A tryptophan on one of the helices of small ribosomal subunit protein eS19A, from Schizosaccharomyces pombe, sat in the middle of the site covered by this 74-residue minibinder. All structures and effects on binding described here were computed, not measured.

Target: MAGVSVKDVDAQKFITAYAAFLKRSGKMTTPQWIDIVKTGTHKELAPYDPDWYYVRAAAIARHIYLRKQVGVGRLCKVYGGSVNRGMRPSHHRDGSGSVQRKVVQSLEKIGVLEKSDNGGRRISQQGQRDLDRIAYSLLEEESE

Starting binder: SPAEDRELLRIYKKTVRMFREGAPKEDIRREAYKFYRLFHKIQKEKALNEDPDYELLEMQDNMAKTVAMILKAL

Modelled complex:
Amino acid sequence: MAGVSVKDVDAQKFITAYAAFLKRSGKMTTPQWIDIVKTGTHKELAPYDPDWYYVRAAAIARHIYLRKQVGVGRLCKVYGGSVNRGMRPSHHRDGSGSVQRKVVQSLEKIGVLEKSDNGGRRISQQGQRDLDRIAYSLLEEESE
Amino acid sequence: SPAEDRELLRIYKKTVRMFREGAPKEDIRREAYKFYRLFHKIQKEKALNEDPDYELLEMQDNMAKTVAMILKAL
């Protein structure tokens, strides 16, 4: 069976398709403050579309897939994850509720990501199958 | 773009200042939604960047959270 990889597909097409999948699934957890903006009452202002969160989640999942494993220090920078051991507290900057960390936690909860031996995150076996299926579907559309 | 990042910060600071100074609620809401239109555009653009400035992303996410809390408090 020919192997299809996420890297074989255009990044924008993949991220768009997987973001739509994550949104349709209804399983992603979003920060509560996003709901405040989503329900704003000013109709005469431009319509608000909060899809950026699902686009961010798809981009993070793709990034981790391609790197196979993201180290603890890189994870803190890229995904807002917590390094519970040895992290210096910030008295003036609190990133504890960052979007990146919420995304990573939500992807882990639904089984797309898993904890790795070094304290970071990697794509799970289920996550790899999910992302490969999206990639395969996109390549089939191009060949038809 | 760097120019859009600077504009986002400018709008954020104005929104926060207006809230602190007790500007009319509708003026605060208008500025906050101006913030979100640009924030939304920037976040979509940055999601396709293979090596984004993650400290900047976190800062912008925190600004967005603060603006949401302002909107809730009105």

That tryptophan, target Trp52, was surrounded by Phe39, His40, Gln43 and Lys44 of the binder's second helix, while the third helix lay across target Trp33. Both helices reached target Arg56, through a hydrogen bond from Gln43 and a salt bridge from Asp61. Each binder mutant was made from, and compared with, the incumbent, the best design up to that point.

With Ala47→Tyr/Lys65→Met, computed binding fell sharply. Ala47 had rested against target Val55, and Lys65 against target Trp33. The mutant could not be placed reliably, so there were no new contacts to inspect. A tyrosine may have been too large for the alanine's niche, but the mutations were not tested separately.

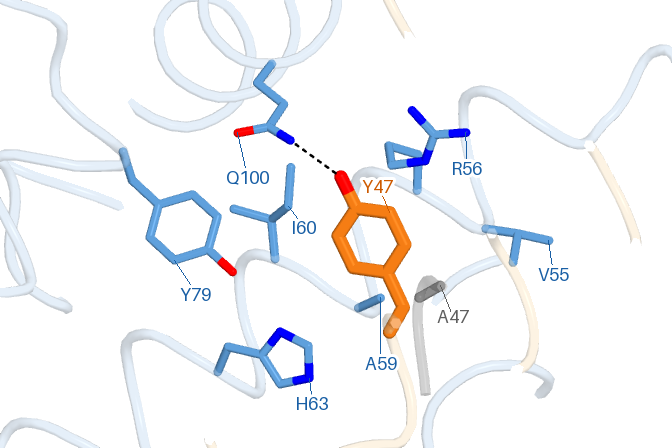
Ala47→Tyr near target Val55 and Ala59, with the old side chain gray, the new one orange and target residues blue. Here and below, any dashes link polar atoms that lie close in one sampled model; the description keeps to bonds found in a majority of the models.

Ala3→Glu/His40→Gln/Tyr54→Phe was expected to be a stronger binder and became the incumbent. Gln40 stayed on target Trp52 but lost the histidine's hydrogen bond to the target Asp49 backbone. Phe54, on the third helix, left target Val78 and only grazed Leu75 and Gln100, while position 3, on the first helix, made no lasting contact. These contacts did not explain the gain.

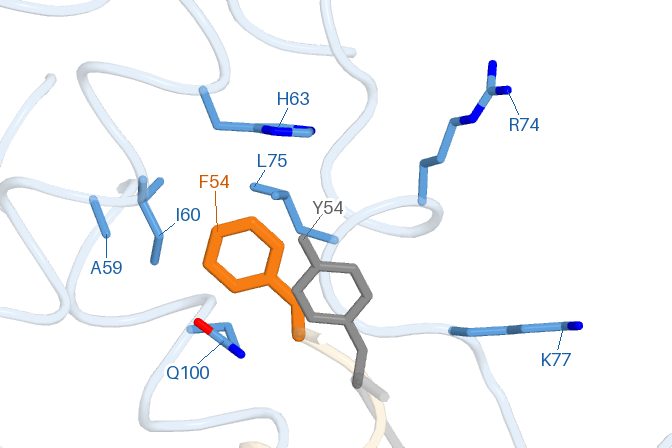
Tyr54→Phe beside target Leu75 and Gln100.

Tyr33→Arg/Arg37→Lys/Gln40→Asn/Lys65→Glu left computed binding about level, and the incumbent stayed. In a shifted pose, Asn40 hydrogen-bonded to target Trp52 and touched Tyr48. Position 33, however, traded packing on target Leu45 for a positive charge near target Lys43, so gains and losses may have cancelled.

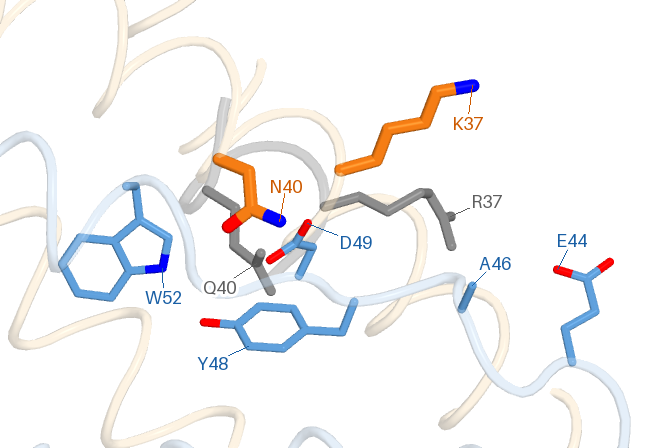
Gln40→Asn and Arg37→Lys with target Tyr48, Asp49 and Trp52.

By the model, Tyr36→Phe/Arg37→His/Lys44→Leu/Glu58→Trp was less likely to bind. Phe36, His37 and Leu44 added contacts with target Tyr48, Leu45 and Val55, respectively. Where Glu58 had met target Ser96 and Gly97, the tryptophan lay on Gly80, Gly81 and Ser96. The binder moved, perhaps to accommodate that bulk, but no single cause stood out.

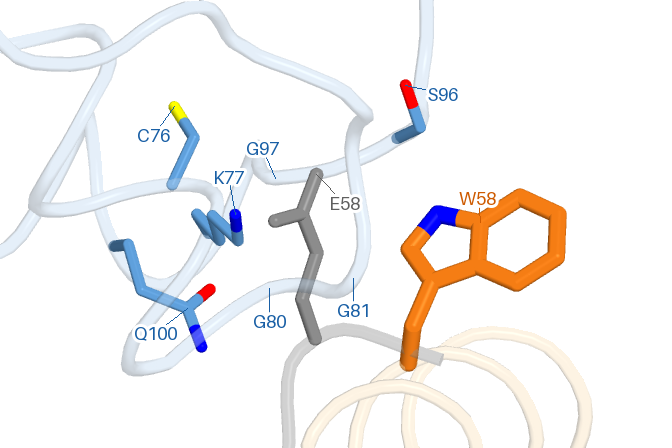
Glu58→Trp near target Gly80, Gly81 and Ser96.

Pro52→Phe/Asp61→Phe lowered computed binding. Phe52, in the loop between the binder's second and third helices, reached target Ala59, Ile60 and His63, where proline had made no stable contact. Phe61 joined both target tryptophans but gave up the salt bridge to Arg56, and in the altered pose binder Gln43 let go of that arginine too. Stripping a charged group of its partners plausibly outweighed the added packing.

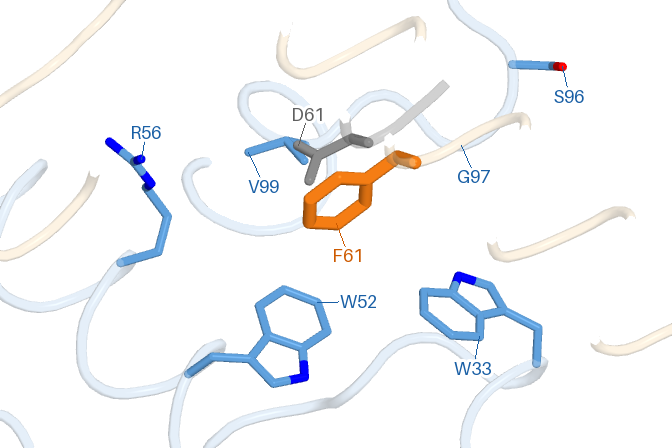
Asp61→Phe among target Trp33, Trp52, Arg56 and Val99.

Computed binding went up with Tyr36→Met/Arg37→Gly/Gln40→Ser/Thr66→Glu, which was carried forward. Glutamine at 40 had touched only target Trp52; the smaller serine also fitted against Tyr48 and Asp49 and hydrogen-bonded to the latter's backbone. Met36 kept target Val37 and added Tyr48, Gly37 skimmed the same loop, and binder Lys44 gained a salt bridge to target Asp49. Glu66 remained outside the interface. Smaller side chains probably let the second helix settle closer, though none could be credited alone.

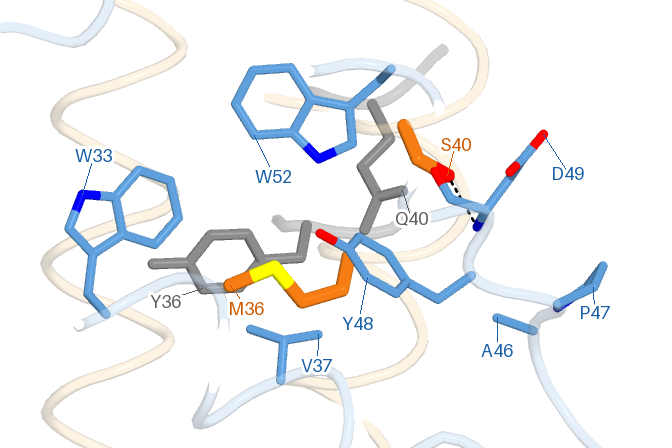
Gln40→Ser and Tyr36→Met with target Val37, Tyr48, Asp49 and Trp52.

Phe39→Trp/Asp61→Ile/Lys65→Trp was expected to be a much weaker binder. Ile61 could not pair with target Arg56 and lay by Gly80 and Ser96 instead. Trp39 added target Tyr48, and Trp65 added target His92 and Gly95, but the binder shifted, taking Met36 off target Tyr48 and Ser40 off target Trp52. Both the lost charge and the extra bulk may have contributed.

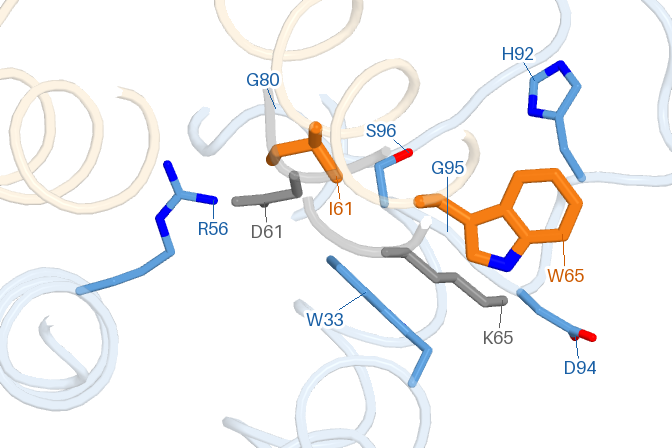
Asp61→Ile and Lys65→Trp near target Trp33, Arg56 and His92.

Tyr33→Glu/Gln43→Met/Lys65→Glu made little difference to computed binding and was not kept. Met43 still lay on target Trp52 but lost the hydrogen bond to Arg56. Glu33 left target Val37 and bonded to the Thr41 backbone, and new salt bridges to target Glu44 and Lys77 may have compensated. Glu65 held target Trp33 as lysine had, suggesting that this contact did not need a positive charge.

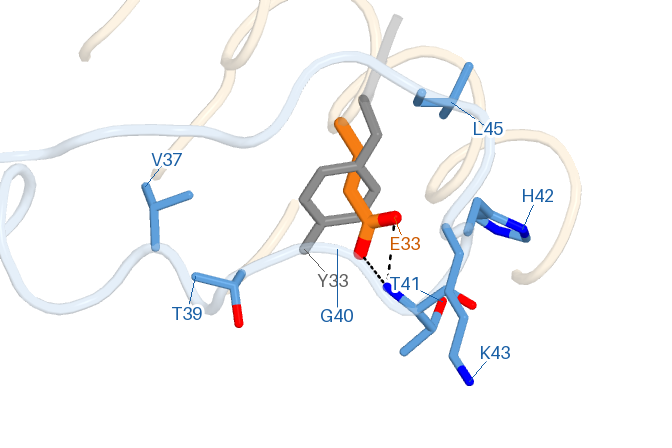
Tyr33→Glu beside target Val37, Gly40 and Thr41.

For Lys34→Arg/Gln43→Ala, computed binding went down. Arg34 reached target Leu45, which the lysine had not engaged. Ala43 still touched target Trp52 but offered less surface and no hydrogen bond to Arg56, making that truncation the likelier cause.

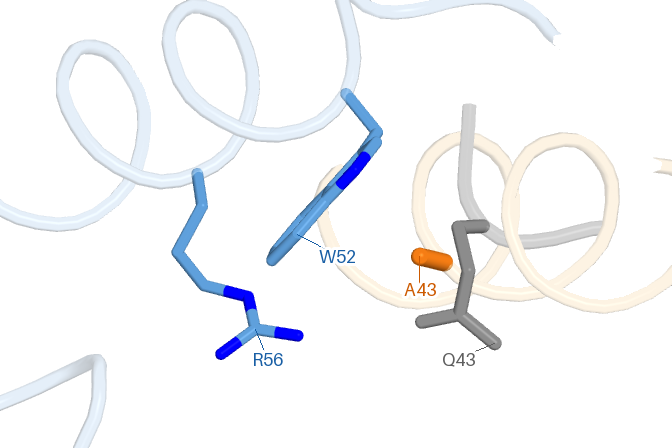
Gln43→Ala with target Trp52 and Arg56.

The model rated Gln43→Val/Phe54→Val/Ala64→Ile/Lys65→Met less likely to bind. Val43 also forfeited the bond to target Arg56. In the incumbent, Phe54 had by now settled among target Arg56, Ile60, His63 and Gln100, whereas valine sat by Arg74 and Val78. Ile64 and Met65 both stayed on target Trp33, so the visible losses lay mainly with the valines.

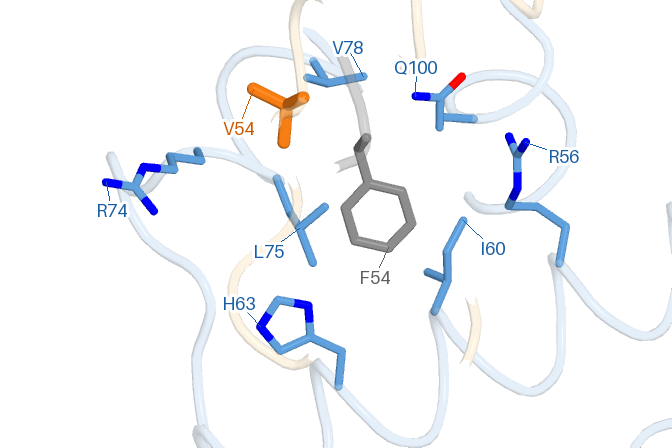
Phe54→Val near target Ile60, His63, Arg74 and Val78.

Lys44→Tyr/Phe54→Asn was expected to bind about as well as the incumbent, which stood. Tyr44 lost the salt bridge to target Asp49 but still covered Trp52 and Val55. Asn54 exchanged the ring's packing for hydrogen bonds to target Gln100 and the Arg74 backbone, so this patch seemed able to take a polar partner too.

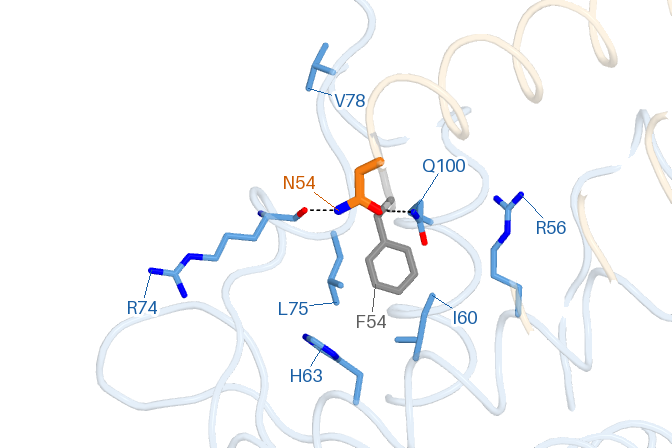
Phe54→Asn beside target Arg74, Leu75 and Gln100.

Tyr33→Gln/Ser40→Glu/Lys44→Thr/Asp61→Leu sent computed binding far down. No dependable pose emerged. Leu61 and Thr44 could not have kept the salt bridges to target Arg56 and Asp49, and Glu40 would have put a longer, acidic side chain beside that aspartate. Any of these might have contributed.

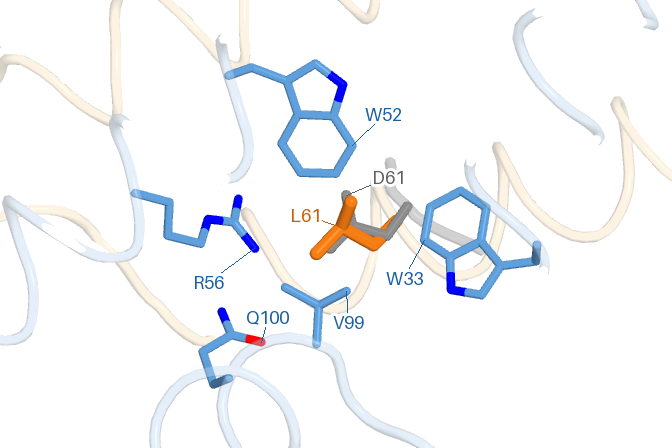
Asp61→Leu with target Trp52, Arg56 and Val99.

Lys34→Arg/Pro52→Leu raised computed binding and took over as incumbent. Neither old residue had held a steady contact; now Arg34 lay on target Leu45 and Leu52 on target Ala59 and His63, while binder Asn49 gained a hydrogen bond to target Gln12. The interface had grown at both ends. Arg34 and a hydrophobic residue at 52 had each appeared in a losing mutant, where lost bonds to target Arg56 may have masked a benefit.

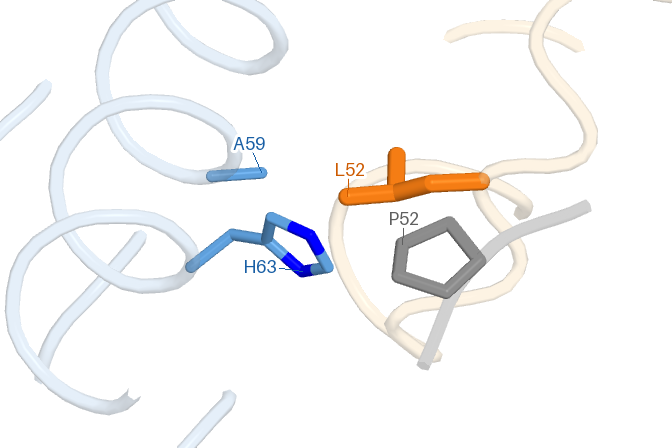
Pro52→Leu beside target Ala59 and His63.

With Gly37→Met/Phe39→Met, computed binding was essentially unchanged, and neither was retained. Met37 only brushed target Tyr48, Met39 lost the phenylalanine's contact with target Trp52, and binder Ser40 lost its hydrogen bond. New contacts from binder Tyr33 to target Leu45 and Ala46 may have made up the difference.

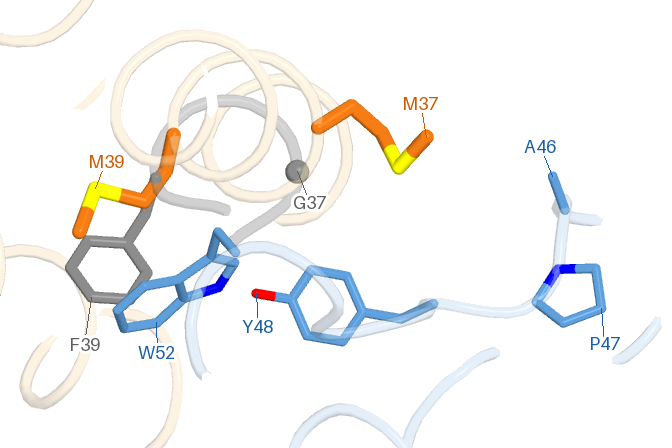
Gly37→Met and Phe39→Met near target Tyr48 and Trp52.

Arg34→Leu/Glu58→Tyr/Lys72→Met was about as likely to bind, by the model, and was set aside. Leu34 let go of target Leu45, while Tyr58 reached target Lys77, Gly95 and Ser98, where glutamate had made only glancing contacts elsewhere. Met72 rested on target Ile36 just as lysine had.

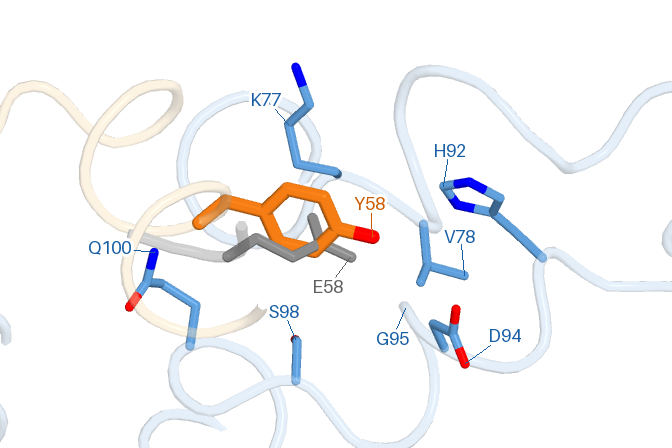
Glu58→Tyr with target Lys77, Gly95 and Ser98.

The best design overall carried Ala3→Glu/Lys34→Arg/Tyr36→Met/Arg37→Gly/His40→Ser/Pro52→Leu/Tyr54→Phe/Thr66→Glu. It had a confidently modelled interface and was expected to be a far stronger binder than the start.

Final binder: SPEEDRELLRIYKKTVRMFREGAPKEDIRREAYRFMGLFSKIQKEKALNEDLDFELLEMQDNMAKEVAMILKAL

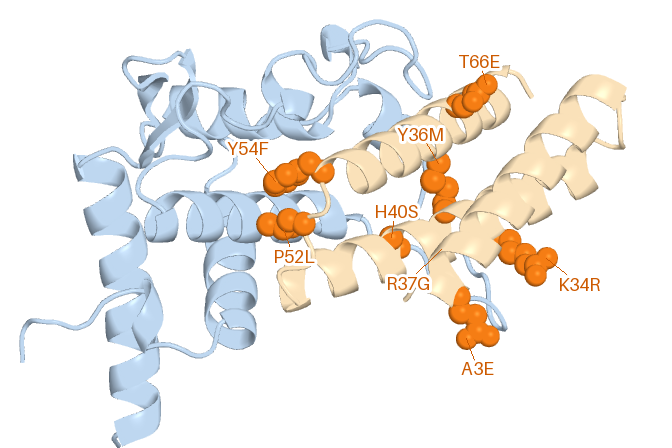
The final complex, with the target pale blue, the binder pale orange and side chains that differ from the start as orange spheres.

The predictions favored, above all, a binder that satisfied target Arg56, with aspartate at 61 and glutamine at 43. Every mutant with a hydrophobic residue at 61 fared worse; at 43, methionine was tolerated, but mutants with alanine or valine lost ground. Around target Tyr48, Asp49 and Trp52, they favored a small hydrogen-bonding residue at binder position 40, flanked by Met36, Gly37 and Lys44. Binder positions 64, 65, 68 and 69 supplied aliphatic packing on target Trp33, while Arg34 and Leu52 extended the edges, and position 54 accepted phenylalanine or asparagine. Because mutations always came in groups, these preferences remained inferences. The things to avoid appeared to be leaving target Arg56 unpaired, placing an acid at binder position 40, and adding large aromatics at 47 or 65.